A protein surface that mixes charged side chains with small hydrophobic patches poses an awkward chemical problem: a binder must cover the nonpolar atoms without stranding polar groups away from water. The site considered here, on bacterial 6,7-dimethyl-8-ribityllumazine synthase, was of this kind, with helices rich in arginine, lysine and glutamate beside a loop bearing a tryptophan.

The target sequence was: MSINYIEGNTKPLSAKVGIVVSRWNSSITERMLNGAIKALNGNGISDEDIVVARCPGSFELPLAVKSLLESRDLDGVIALGVVIRGGTPHFEYVCDAVTTGITNLNLNTGKPIAFGVLTTDDTKQALERVGDKGNKGAEAALAVLEMISLQQELNK

The starting design, a 68-residue minibinder, was: MTKVEQYAEKFKELVEKAKDKDPYTLLDFENEVVDDAKENGLSEEDIIELMVLQIEFLKKNFPDQFQQ

Structure prediction before any mutation:
Amino acid sequence: MSINYIEGNTKPLSAKVGIVVSRWNSSITERMLNGAIKALNGNGISDEDIVVARCPGSFELPLAVKSLLESRDLDGVIALGVVIRGGTPHFEYVCDAVTTGITNLNLNTGKPIAFGVLTTDDTKQALERVGDKGNKGAEAALAVLEMISLQQELNK
Amino acid sequence: MTKVEQYAEKFKELVEKAKDKDPYTLLDFENEVVDDAKENGLSEEDIIELMVLQIEFLKKNFPDQFQQ
């Protein structure tokens, strides 16, 4: 008799993945998007099984994700955005809204939504997270694949 | 002029000459210049500096694209 261990991997049996990416700071967010798509393709998800929607900023990510899930038959979604601290509390409000919205959507829909939102003090810190040594979009893609795979294993 | 500064100037010239200056066209120029810099051996630290200079230029010249 032993503990029954169940875990996912990054190669789910067939998966349809949505990506929502904010346009604000597109130099950074589009690099995250490219990293996410590359990670999905490298783990067996073809372009035809990926749908990308763009929204204005990170504050709009929760509603855009909800809308994408309601309009498509998806196994998971990757939310991609950047929030860079300014001189006002706007940064904290946007970060709180996105975190709360995505968390509620994960639980209410039962579908994994990977949180690929950079929250940094400046542009350089954000750019350091979308490079060859580490790409936040790619990391979020791997996380959503593992959660999709975990759900497939749990629902057997 | 440093190599990073040379590539930043190349980017600025592409943007200034472009007929179409929408954000995705400008992003294509960013990537074209970054890819060229990588192919010519600029370090990862130099590439990040180049991208910072590119974004600073875009913020100054196209502020409506950075309102949030």

Every structure and every effect on binding was computed, and none was measured. Each mutant was made from the best design so far, the incumbent, and compared with it.

The first mutant combined I55→T and F66→L and was predicted to bind more weakly than the incumbent. In the binder's third helix, I55 had rested against target S27, T123 and L127, whereas the smaller, more polar threonine reached only T123. In the binder's tail, L66 lost the backbone hydrogen bond that F66 had made to target W24. A new hydrogen bond from binder K59 to target N25 evidently did not compensate.

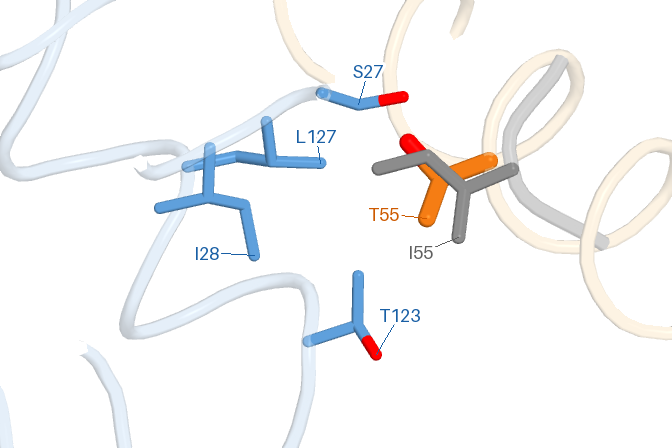
I55→T near target S27, I28, T123 and L127, with the old side chain in gray, the new one in orange and target residues in blue. In every panel, a dashed line is a polar contact in that particular model; only those that persist from model to model count as bonds in the text.

With Q65→H and F66→Y, predicted binding held steady, and the incumbent stayed. Binder H65 only grazed target W24 and N25. The tyrosine gave up the backbone bond to target W24 but lay against N25 and hydrogen-bonded to S27, while binder Q67 settled onto target W24. The tail seemed to have exchanged one set of contacts for another of similar worth.

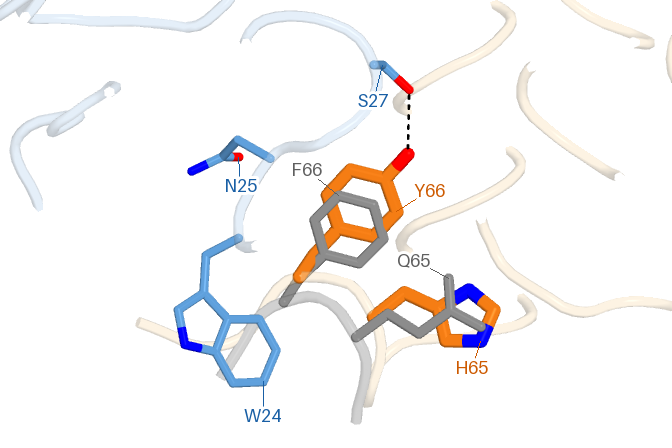
F66→Y and Q65→H beside target W24, N25 and S27.

Carrying L27→F and Q67→R, the design was predicted to be a stronger binder. In the binder's second helix, L27 had met only target E30, but phenylalanine spanned target S27, E30 and R31, plausibly because a broad ring can cover the carbon portions of polar side chains. Binder R67 lay against target W24, as arginine often does with aromatic rings. Elsewhere in the tail, Q65 and F66 engaged target N25, and Q68 left target W24 to bond with the backbone of I84. Both swaps were carried forward.

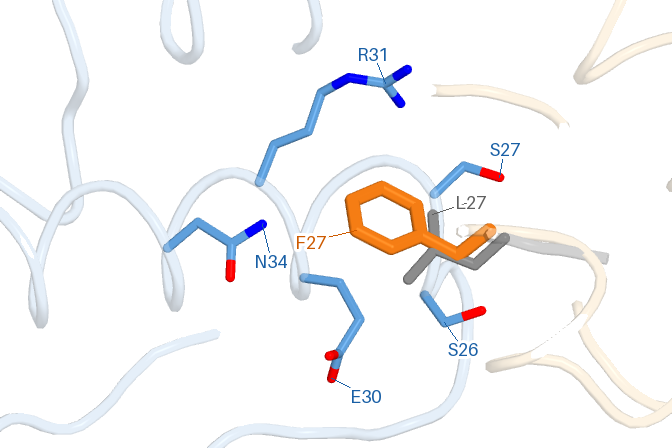
L27→F among target S26, S27, E30, R31 and N34.

If E30→F and Q68→F were made, the prediction ran, binding would be severely compromised. Binder E30, in the second helix, had hydrogen-bonded to target S27, and the terminal Q68 to target I84 and H90. Phenylalanine side chains cannot supply such bonds, but the mutant could not be placed reliably on the target, so its contacts were unknown.

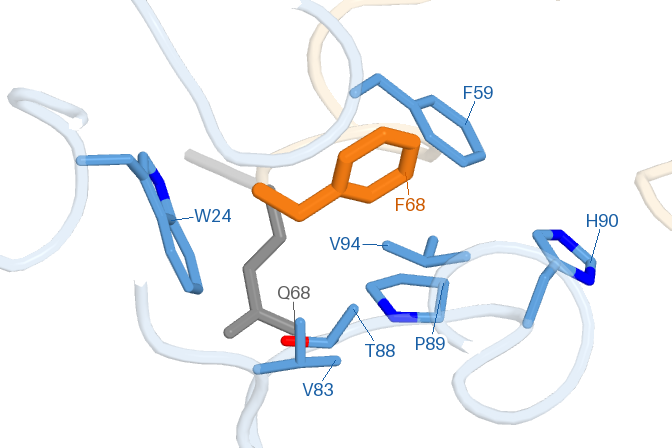
Q68→F with target residues including W24, V83, P89 and H90.

Y24→W and F66→T produced looser predicted binding than the incumbent's. In the binder's second helix, Y24 had lain across target R23, E30 and R54, and tryptophan, although larger, lost R23. Threonine barely reached the target loop, and the backbone pairing of binder Q65 with target N25 disappeared. Either swap could have been responsible.

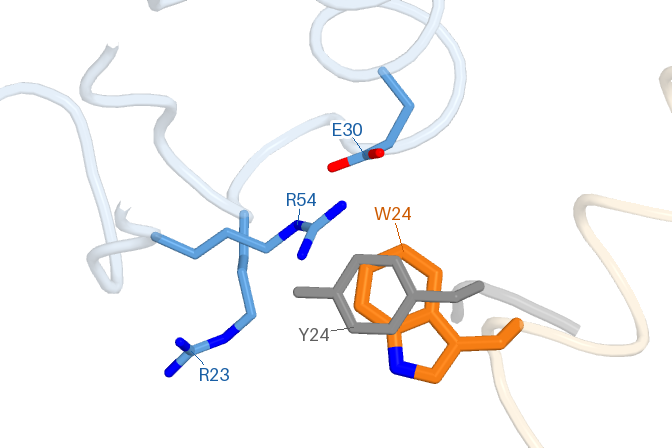
Y24→W beside target R23, E30 and R54.

The mutant with Y24→R and F27→M was computed to bind more weakly. The new arginine put a positive charge close to target R54, where repulsion was likely. Methionine touched target S26 and E30 but did not cover S27 and R31 as the ring had, and the binder's tail again lost contacts with target N25.

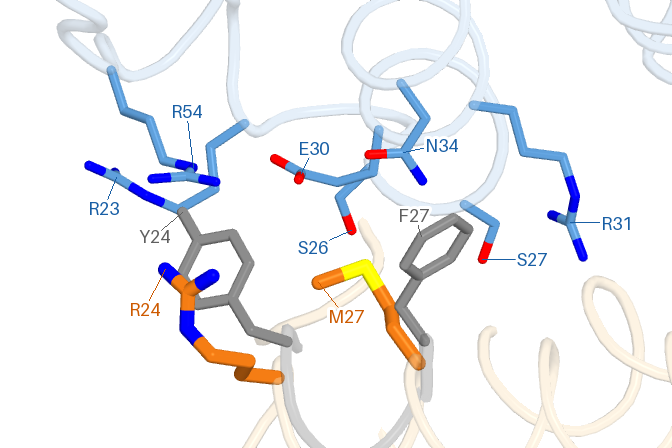
F27→M and Y24→R with target residues including S26, S27, E30, R31 and R54.

With M51→W and R67→I, modelled binding weakened. The tryptophan, in the third helix, kept methionine's contacts with target R31 and L127 and added V130 and G131. Isoleucine, however, scarcely met target W24, and binder Q65 and F66 let go of target N25. Extra coverage by the helix apparently did not offset a less engaged tail, although the bulky ring may have had its own cost.

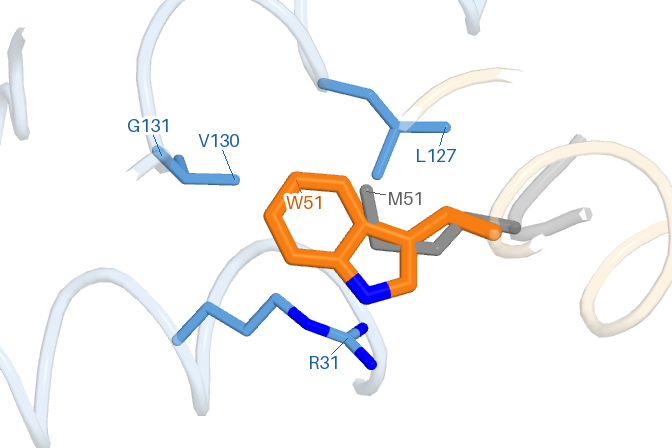
M51→W among target R31, L127, V130 and G131.

Carrying M51→Q and Q65→H, the design was expected to be a stronger binder, and it became the incumbent. Binder Q51 stayed against target L127 but no longer leaned on R31, while H65 preserved the backbone pairing with target N25. A polar amide may suit this charged neighborhood better than methionine, but no new contact explained the gain.

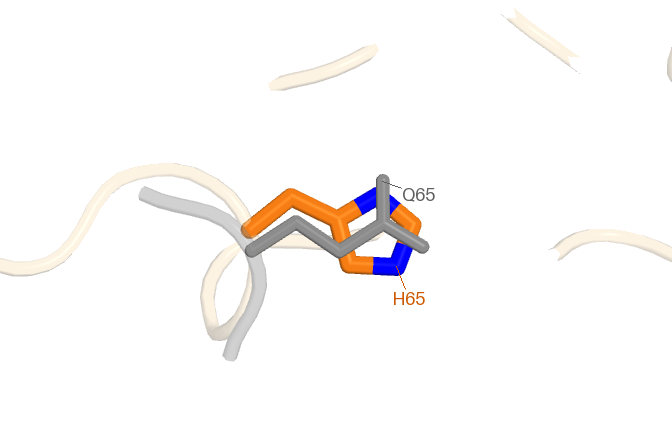
Q65→H, with no target residue close enough to be drawn.

Making E30→Q and D64→E was predicted to compromise binding. Binder Q30 still hydrogen-bonded to target S27 but sat less snugly against it, and removing a negative charge near target R31 may also have mattered. Binder position 64 only brushed target W24 with either acid, while Q68 lost its close fit against target I84.

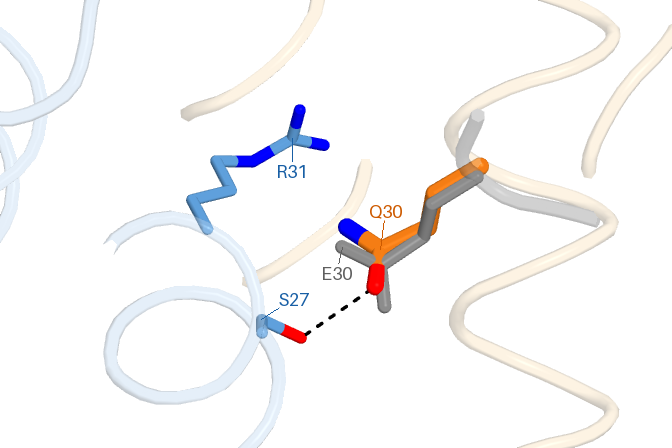
Binder E30→Q beside target S27 and R31.

Y24→N and D64→F produced far looser binding in the model. Asparagine, short and without a ring, kept none of tyrosine's contacts with target R23, E30 and R54, and the phenylalanine found no lasting partner. Binder H65 and F66 also came away from target N25, suggesting a disturbance that spread beyond the swapped positions.

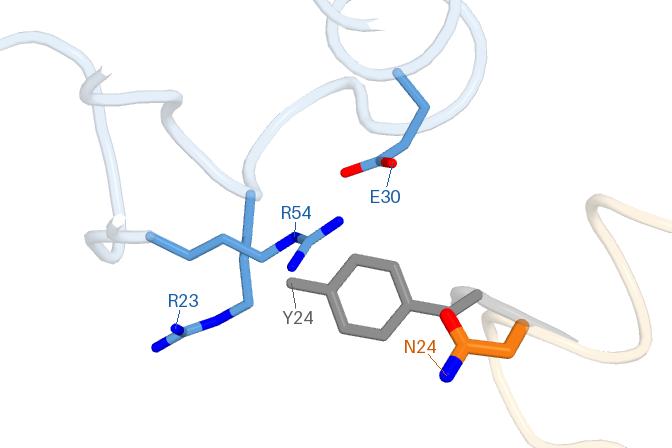
Y24→N with target R23, E30 and R54.

The mutant combining Y24→F and E30→V was predicted to bind far more weakly, and no dependable arrangement of the complex emerged. The swaps removed the tyrosine hydroxyl and the carboxylate that had bonded to target S27. Keeping a ring at binder position 24 was therefore not enough in this pairing, though the two losses could not be separated.

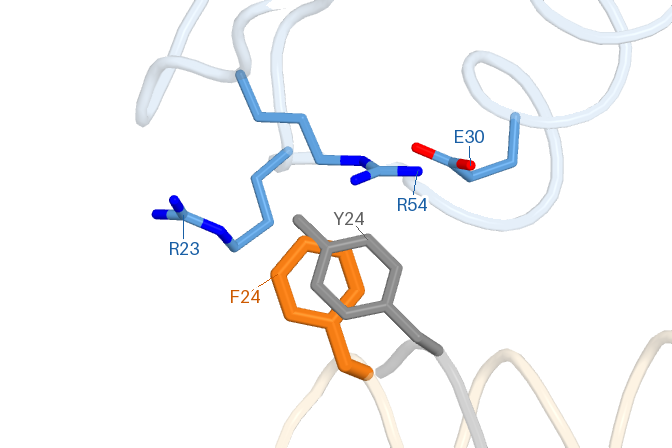
Y24→F with target R23, E30 and R54.

With P23→A and R67→Q, predicted binding weakened sharply. Local contacts did not explain this: alanine, like proline, only skimmed target S26, and glutamine still rested on target W24. However, binder H65 lost its bond to target N25, and Q68 its hold on target V83 and I84. Proline may have helped shape the start of the second helix, or arginine may have positioned the tail.

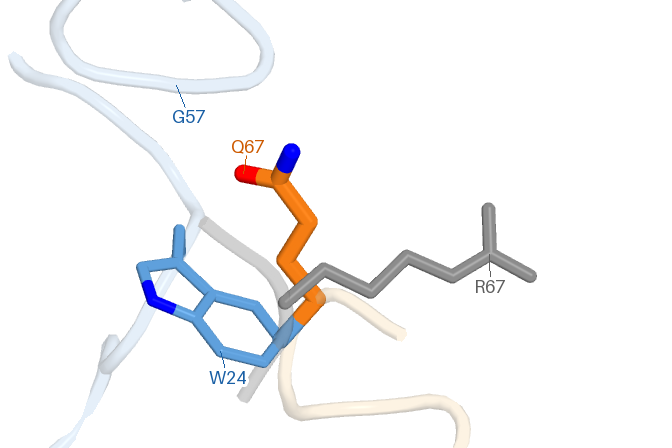
R67→Q near target W24 and G57.

Carrying D20→S and V34→I, the design was computed to be a stronger binder, and both swaps passed into the incumbent. Binder position 20, in a loop, had no persistent contact before or after, and position 34, in the second helix, remained at the very edge of target R31. The contacts offered no explanation. An indirect effect was possible, since isoleucine generally favors a helix more than valine does.

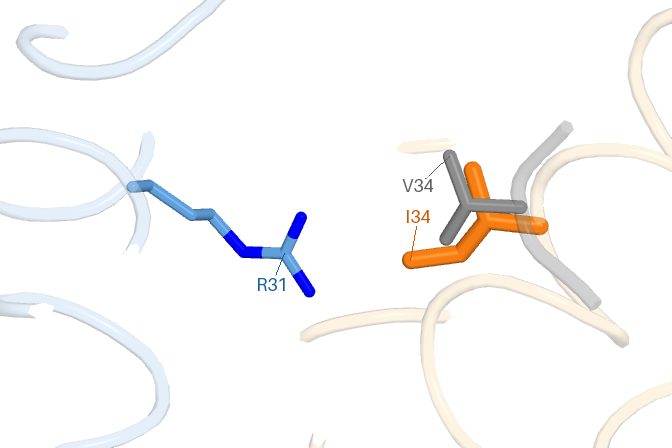
V34→I beside target R31.

If N31→Q and R67→W were introduced, binding was expected to suffer greatly. Binder Q31, in the second helix, kept the hydrogen bond to target R31, but tryptophan made only glancing contacts where arginine had lain against target W24. The tail rearranged, with F66 replacing H65 as the backbone partner of target N25, while binder I55 and K59 lost target I28 and T123, respectively. The large ring may have forced a less favorable register.

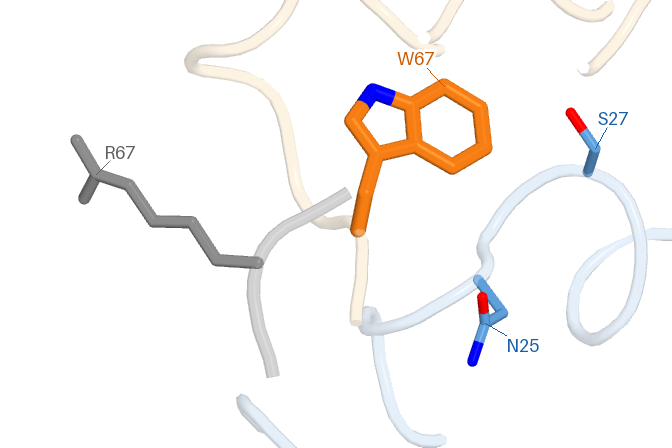
R67→W near target N25 and S27, with the old binder laid onto the new pose.

F27→W and F66→N produced much looser predicted binding. Tryptophan covered the same target residues as phenylalanine, yet binder Y24 parted from target E30 and R54, and binder E30 lost its salt bridge to target R31. The larger ring may have displaced its neighbors on the helix. Asparagine, meanwhile, only skirted the target loop where F66 had pressed against N25.

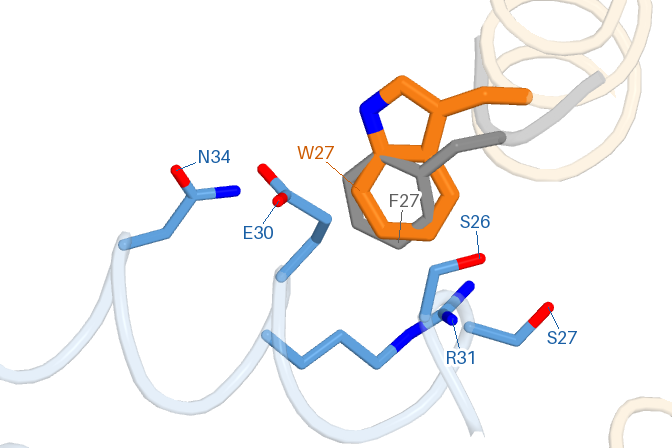
F27→W among target S26, S27, E30, R31 and N34.

The mutant bearing F27→L and Q68→N was predicted to bind more weakly. Leucine again reached only target E30, as in the starting design, which supported the value of the ring without isolating it. The shorter amide at binder position 68 kept its contact with target V83 and its bond to the I84 backbone, but no longer nestled against I84 or bonded to H90.

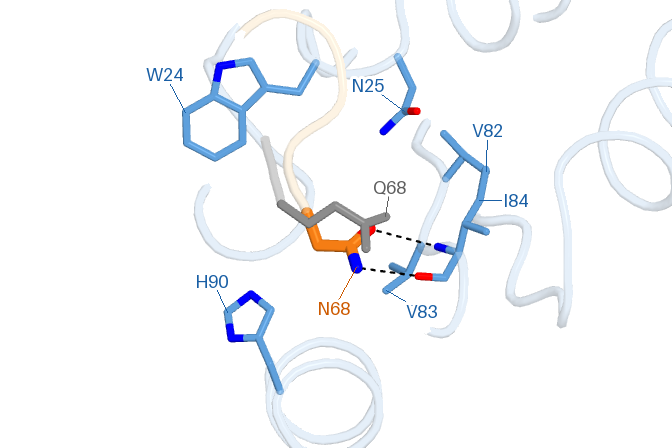
Q68→N with target residues including V82, V83, I84 and H90.

With Y24→D and H65→W, computed binding weakened. Binder Y24 had covered target R23, E30 and R54 and hydrogen-bonded to R54. Aspartate made no stable contact despite those arginines, perhaps because it was too short or was repelled by target E30. Binder W65 retained the pairing with target N25, an interaction made by the backbone alone.

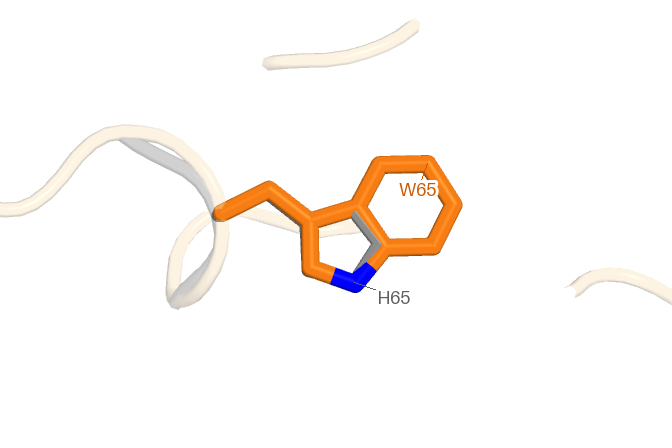
H65→W, with no target residue near enough to be shown.

The best design overall carried D20→S, L27→F, V34→I, M51→Q, Q65→H and Q67→R. It was predicted to bind far better than the starting design, and its interface was modelled with confidence.

Its sequence was: MTKVEQYAEKFKELVEKAKSKDPYTLFDFENEVIDDAKENGLSEEDIIELQVLQIEFLKKNFPDHFRQ

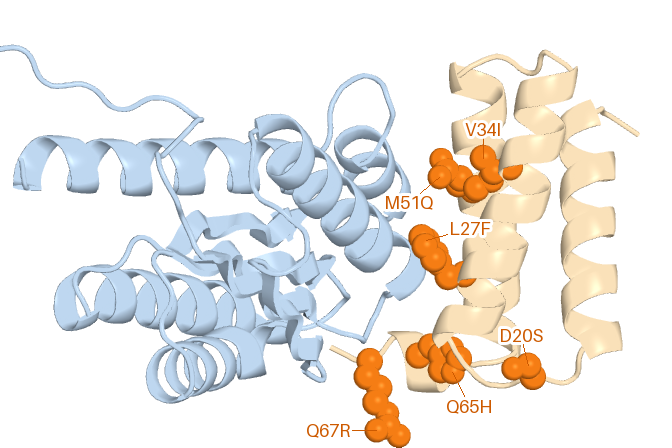
The whole final complex, with the target in pale blue, the binder in pale orange and side chains that differ from the start as orange spheres.

Because the swaps came in pairs, the preference at any single position remained an inference. On the binder's second helix, the predictions favored tyrosine at 24, offering both a ring and a hydrogen bond to target R54, and phenylalanine at 27, spanning target S27, E30 and R31. They also favored glutamate at 30, bonded to target S27 and paired with R31, which binder N31 contacted as well. On the third helix, the favored design set hydrophobic I48, V52 and I55 against the target stretch from T123 to E128, with glutamine at 51. Binder K38, E44 and K59 met target D132, K133 and T123, respectively.

In the tail, the predictions favored a backbone at 65 paired with target N25, phenylalanine or tyrosine at 66, arginine at 67 against target W24, and glutamine at 68 reaching target V83, I84 and H90. They disfavored designs that placed a positive charge beside target R54, removed the acid at binder position 30, gave up the rings at 24, 27 or 66, or put tryptophan at 24, 27, 51 or 67. Above all, they favored side chains sized so that the helices and the tail could engage the target together.